Designing a minibinder against PTS lactose/cellobiose transporter subunit IIA

The binder covers a helical surface of the PTS lactose/cellobiose transporter subunit IIA from Bacilli. Methionine, leucine and isoleucine side chains form a nonpolar strip there, bordered by charged and polar residues. The binder has 86 residues in three helices.

Target sequence: MEEKEIVDRDELAIVSMSTILHAGNARDFIFQAANKAAEGQFDEANQLMKQANDELIEAHHAQTSTIQKEAEGIEIPYSSLFGHAQDHVMTVKTEYNLVKEIIKLYKRLEEK

Starting binder sequence: SSSSEAEKILRYFREKIQALKDSGDLDSEVIESLQRQLQDIVSFLEASADEFSDEMQDFLDELKDLLEQLEELAKKAEEEEEKEHQ

Predicted starting complex, target first:
Amino acid sequence: MEEKEIVDRDELAIVSMSTILHAGNARDFIFQAANKAAEGQFDEANQLMKQANDELIEAHHAQTSTIQKEAEGIEIPYSSLFGHAQDHVMTVKTEYNLVKEIIKLYKRLEEK
Amino acid sequence: SSSSEAEKILRYFREKIQALKDSGDLDSEVIESLQRQLQDIVSFLEASADEFSDEMQDFLDELKDLLEQLEELAKKAEEEEEKEHQ
Repeated sequence: MEEKEIVDRDELAIVSMSTILHAGNARDFIFQAANKAAEGQFDEANQLMKQANDELIEAHHAQTSTIQKEAEGIEIPYSSLFGHAQDHVMTVKTEYNLVKEIIKLYKRLEEK
Repeated sequence: SSSSEAEKILRYFREKIQALKDSGDLDSEVIESLQRQLQDIVSFLEASADEFSDEMQDFLDELKDLLEQLEELAKKAEEEEEKEHQ
């Protein structure tokens, strides 16, 4: 009998929770950055966007490490929490990109 | 180890909750954000509880306790808001 190597469910849950935390932190920084830009505080907004990107990098790293195991032939068991965590990362990445454009718009409004 | 990463998650929520308790300003948006994160995690873990080790189930119990603490802070924040409108 051949047994397929499979990712431990406890580990998958922990990776998923870490991803959700980092994505949530990134989202908080992104919306703070938008608020600072609306108030004309662009240096602070840019610093907050940098912090958001650092959190997104951590969220991506956790998921990429797990996906690499699948590419190596290790099965990832069904996990709705892992899927939910992936949705968080993609949604927040989109918000990050959109708020970067909103900050540019606020800068143009402050300039003639 | 996975046990070390589980402790980091618990410390994250504990520190956030303690900061709210130490602050004189119970920010309802911060409380609600933490509640959503923690409720999401607890709901998904409870749905799969049969598949987890005893250690992960103990971890889930600790998360549930933290969620209860957040609910109490949310009640306090609501009460402070009501006093301001009276």

All structures and binding effects here are model predictions, and experiments might show otherwise. Each trial mutates the working design, meaning the best binder so far, and is compared with it. Mutations always refer to the binder.

Trial 1. E5I+D40Q+E51L+F52L is predicted to impair binding severely. In the starting binder, E5 rests on target I14, D40 hydrogen-bonds to target H84, E51 forms a salt bridge with target R9, and F52 lies against target R9 and A13. The mutant cannot be placed reliably, so its contacts are unknown. Removing acidic groups from their polar partners may contribute to the loss.

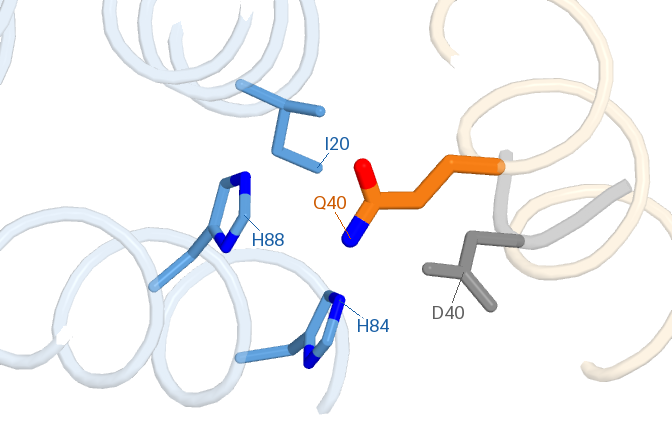
Binder mutation D40Q beside target I20, H84 and H88, with the old side chain gray, the new one orange and target residues blue. Each close-up shows one of several predicted models, with close polar atoms joined by dashes; only those that persist from model to model count as bonds in the text.

Trial 2. Y12F+M56L leaves predicted binding about the same. Phenylalanine keeps the tyrosine's contacts with target L21 and N25 but lacks the hydroxyl that bonds to N25. Leucine, in helix 3, sits against target D10 and I14 as methionine does. Preserving the packing seems sufficient here, and the starting binder remains the working design.

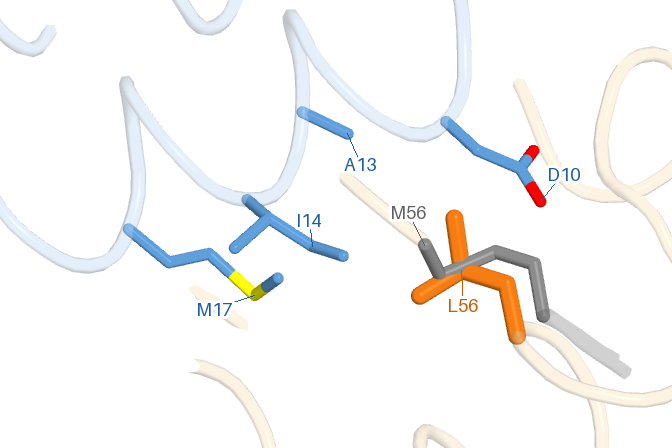
Binder mutation M56L with target D10, A13, I14 and M17.

Trial 3. I41V+F44A ranks lower. Both mutations shrink side chains in helix 2, where binder I41 covers target M17 and I20, and binder F44 meets target S80, L81 and H84. Less buried nonpolar surface is a plausible cause, but there is no dependable model of the mutant complex to show it.

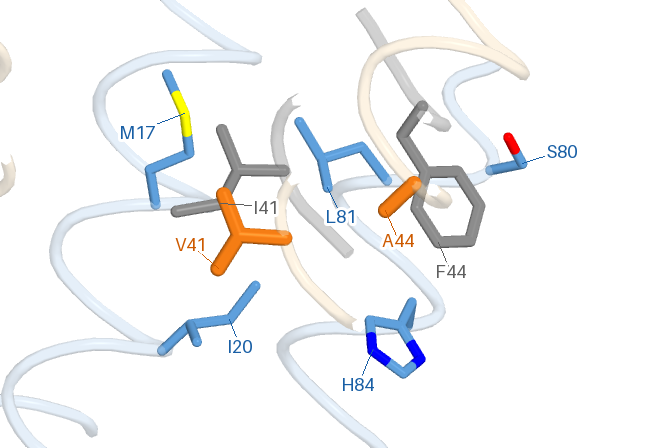
Binder mutations F44A+I41V with target M17, I20, S80, L81 and H84.

Trial 4. A6Y+Y12S+Q37W+M56S is a poorer predicted binder. Large rings replace binder A6, which grazes target I14, and binder Q37, which grazes target I20, L21 and G24. Meanwhile, small polar serines replace two side chains that lie against the target. Either crowding or lost packing could be responsible, since the mutant's position is uncertain.

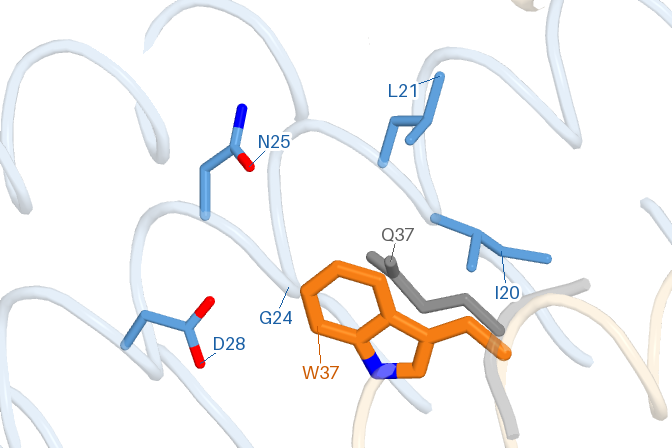
Binder mutation Q37W with target I20, L21, G24, N25 and D28.

Trial 5. S33A+Q37N+I41T+E80Q is predicted to be harmful. Beforehand, binder S33 and Q37 only brush the target, and E80 has no lasting contact. That makes I41T the main suspect, as it puts a smaller, polar residue opposite target M17 and I20. The mutant has no trustworthy placement against which to check this inference.

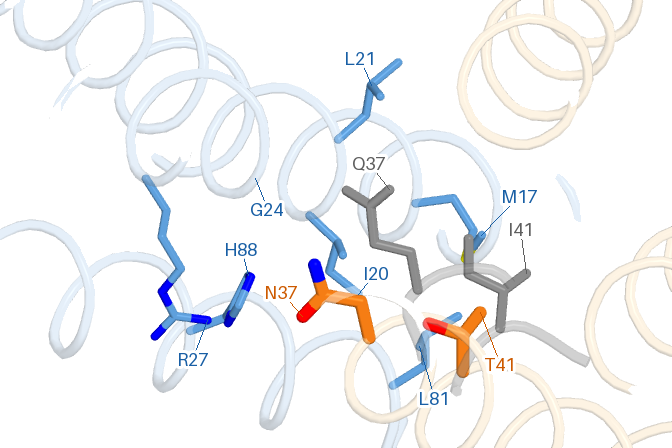
Binder mutations Q37N+I41T with target M17, I20, L21 and G24.

Trial 6. S3M+A49R is predicted to improve binding. The new methionine in helix 1 just reaches target I14, while position 49 makes no consistent contact before or after. Elsewhere, binder A6 settles onto target I14 and binder L45 onto target L81. The benefit may therefore come indirectly, from a small change in how the binder sits. Both mutations enter the working design.

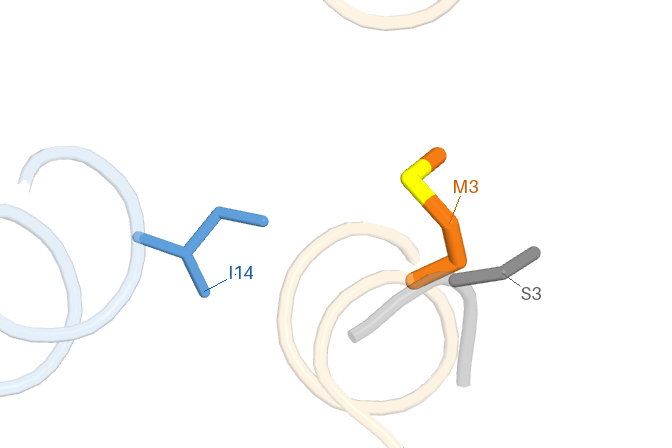
Binder mutation S3M with target I14.

Trial 7. Y12Q+S23E+E29D+L34V ranks higher. Glutamine retains the tyrosine's contact with target L21 but loses its hydrogen bond to target N25, and the other three positions stay out of steady contact. Binder K16 now bonds to target N25, binder Q37 bonds to the backbone of target L21, and binder I9 meets target S18. A slimmer residue 12 may let these neighbors approach, though its effect is not isolated. All four mutations are carried forward.

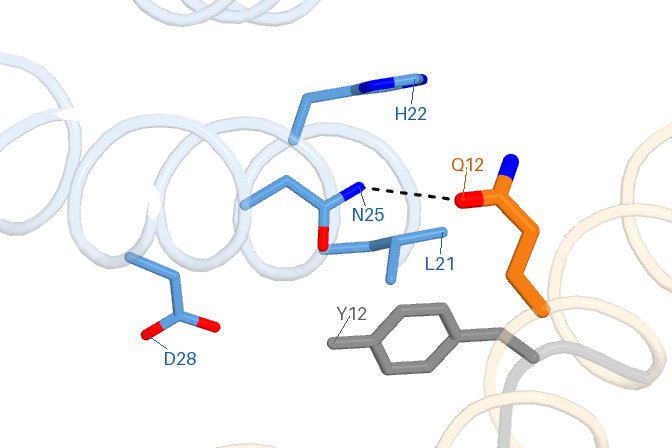
Binder mutation Y12Q with target L21, H22, N25 and D28.

Trial 8. F44A+F59K is predicted to be harmless. Alanine still touches target L81 but gives up S80, and lysine loses the phenylalanine's contact with target M17. The bond from binder D40 to target H84 also disappears. New contacts from binder M3, E5 and Q37 may compensate. Neither ring appears essential in this setting, but without a gain the pair is not kept.

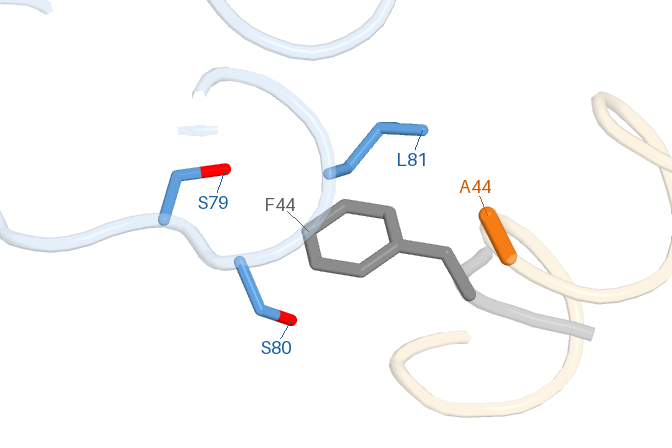
Binder mutation F44A with target S79, S80 and L81.

Trial 9. With S33R+M56K, the design is predicted to bind much more weakly. Arginine gains a salt bridge to target D28 and contact with target F31, while lysine pairs with target D10. However, the methionine's packing against target I14 and M17 is gone, and binder A6, F44 and F52 also lose contacts. Salt bridges near the surface compete with water and probably cannot repay that lost packing.

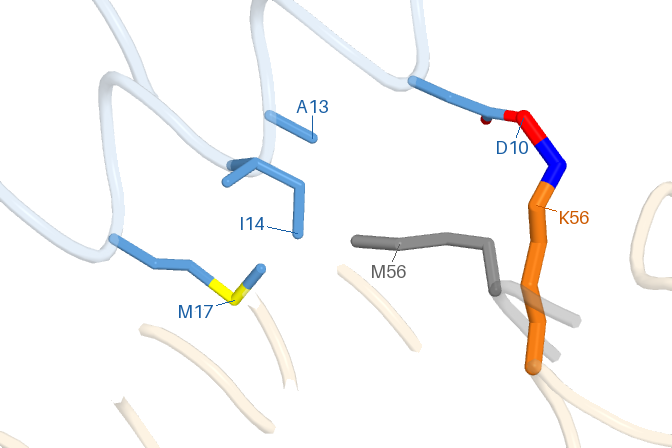
Binder mutation M56K with target D10, A13, I14 and M17.

Trial 10. Q37I+F44Y ranks about level with the working design. Isoleucine cannot make the glutamine's hydrogen bonds to the backbone of target I20 and L21, and leans on target G24 instead. Tyrosine keeps contact with target S80 and L81 and adds H84. Gains and losses may cancel, and neither mutation is adopted.

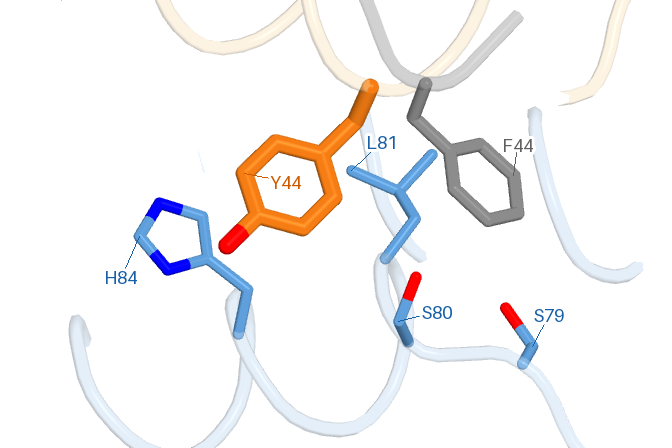
Binder mutation F44Y with target S79, S80, L81 and H84.

Trial 11. A6M+K16F+D40E+F44L is a far poorer predicted binder. Methionine still meets target I14, and leucine touches target L81 and H84. The clearest losses are polar: phenylalanine cannot replace the lysine's bond to target N25, and glutamate only skims target H84 and H88, both of which the aspartate hydrogen-bonds to. Binder I9, Q12 and Q37 lose contacts too. Since D40E preserves charge, side-chain length may matter there, although the four mutations cannot be separated.

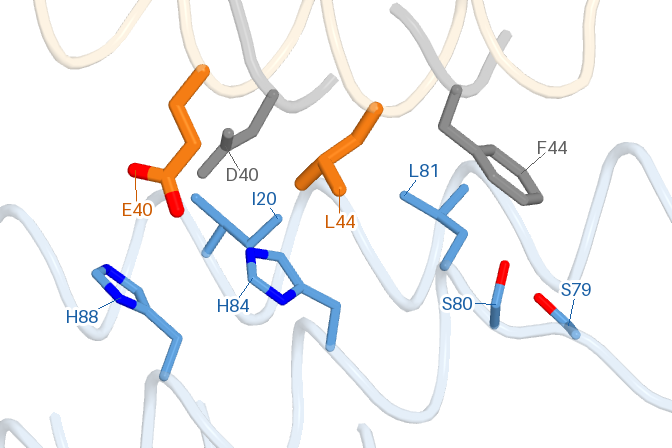
Binder mutations F44L+D40E with target S80, L81, H84 and H88.

Trial 12. F44Y+M56R is predicted to be very harmful. Arginine forms a salt bridge with target D10 but abandons I14 and M17, and tyrosine rests only on target L81. Binder L45, E51 and F52 also lose packing. Because F44Y is tolerated in trial 10, M56R is the likelier cause, echoing the lysine of trial 9.

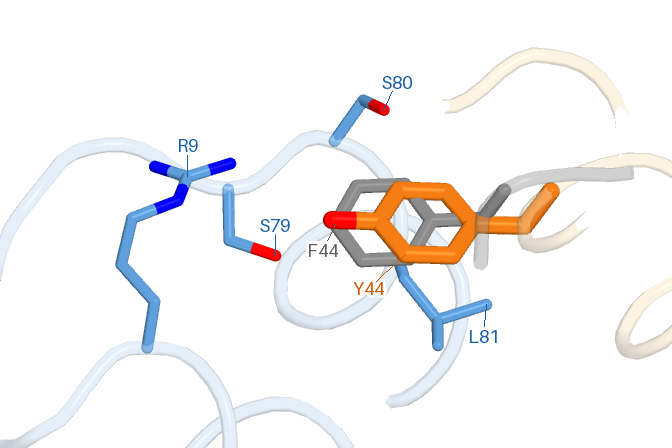
Binder mutation F44Y with target R9, S79, S80 and L81.

Trial 13. L45A+M56L is predicted to bind more tightly. Alanine only grazes target M17 and L81, where the old leucine presses on M17. The new leucine at position 56 holds target D10 and I14 but no longer reaches M17. These reduced contacts do not explain the gain. M56L belongs to a neutral pair in trial 2, which hints at a role for L45A or for the combination. Both join the working design.

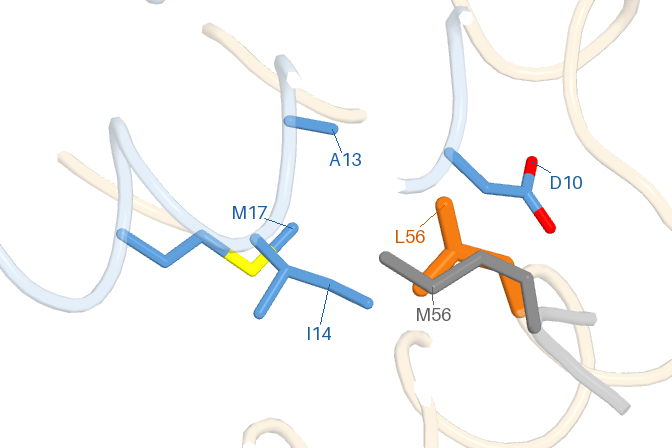
Binder mutation M56L with target D10, A13, I14 and M17.

Trial 14. E72A+K75V makes little difference to predicted binding. Both positions lie in helix 3, and neither the charged originals nor their nonpolar replacements engage the target, which probably accounts for the result. The working design is unchanged.

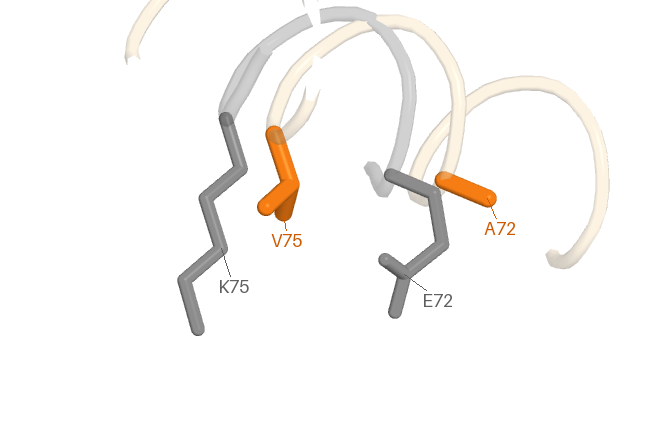
Binder mutations E72A+K75V, with no target residue near enough to be drawn.

Trial 15. S33A+Q37N+F44A+E81D ranks about the same. Position 33 loses its hydrogen bond to target D28, and asparagine trades the glutamine's contacts with target L21, G24 and N25 for a bond to the backbone of target I20. Position 44 keeps only target H84, while position 81 remains uninvolved. Added packing of binder D40 on target H88 and binder I41 on target L21 may offset the losses. The set is not kept, but its tolerance of S33A+Q37N strengthens the case against I41T in trial 5.

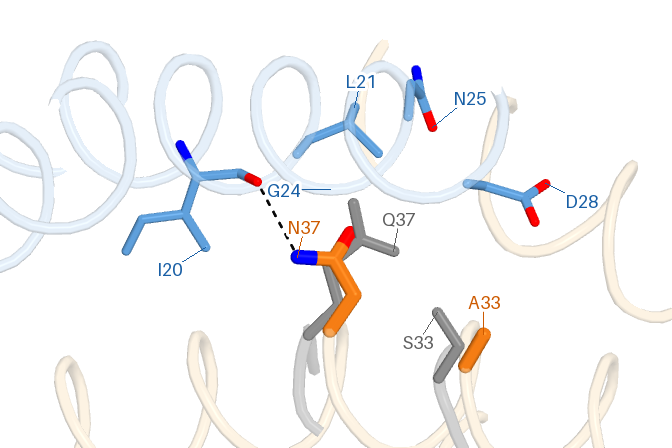
Binder mutations Q37N+S33A with target I20, L21, G24, N25 and D28.

Trial 16. Q37L+I41W is predicted to impair binding. Tryptophan keeps the isoleucine's contacts with target M17 and I20, reaches L81, and hydrogen-bonds to target S16 and the backbone of A13. Leucine lies on target I20 and G24 without the glutamine's hydrogen bonds. The bonds from binder S33 to target D28 and from binder D40 to target H88 also vanish. The bulky ring may win its own contacts by displacing those of its neighbors, and the pair is discarded.

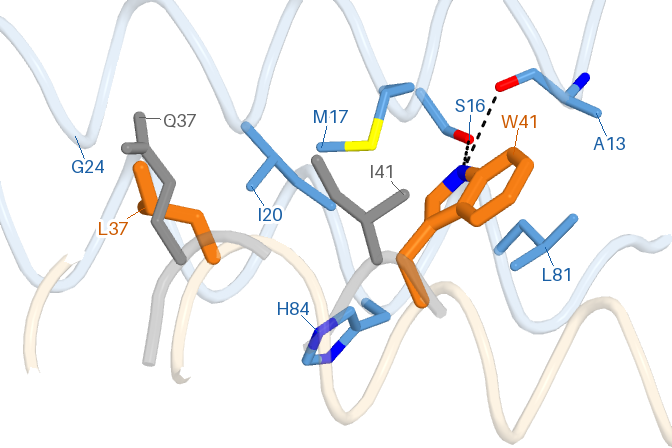
Binder mutations I41W+Q37L with target A13, S16, M17, I20, G24 and L81.

The best design overall comes from trial 13 and carries S3M+Y12Q+S23E+E29D+L34V+L45A+A49R+M56L. It ranks far higher than the starting binder, and its interface is predicted with confidence.

Final binder sequence: SSMSEAEKILRQFREKIQALKDEGDLDSDVIESVQRQLQDIVSFAEASRDEFSDELQDFLDELKDLLEQLEELAKKAEEEEEKEHQ

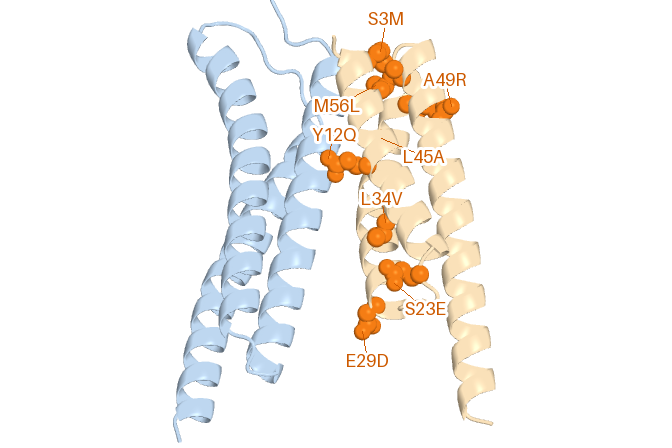
The whole final complex, with the target pale blue, the binder pale orange and side chains that differ from the start as orange spheres.

The predictions favor a binder that covers the target's nonpolar strip of I14, M17, I20 and L21, here with binder A6, I9, F13, I41, L56 and F59. Leucine or methionine suits binder position 56, whereas designs with lysine or arginine there rank far lower despite a new salt bridge. Isoleucine appears best at position 41, since valine, threonine and tryptophan all occur in poorer designs. Every trial combines mutations, so these preferences are inferences.

Around the strip, the predictions favor keeping binder D40 beside target H84 and H88, as both designs that replace it fall sharply. The final model also pairs binder E51 with target R9, binder S53 with target D10, and binder Q12, K16 and Q37 with target N25. Binder positions 12, 37 and 44 accept several kinds of side chain, and alanine suffices at 45. What the predictions disfavor is charge or excess bulk over the nonpolar strip, and new contacts gained at the expense of the surrounding fit.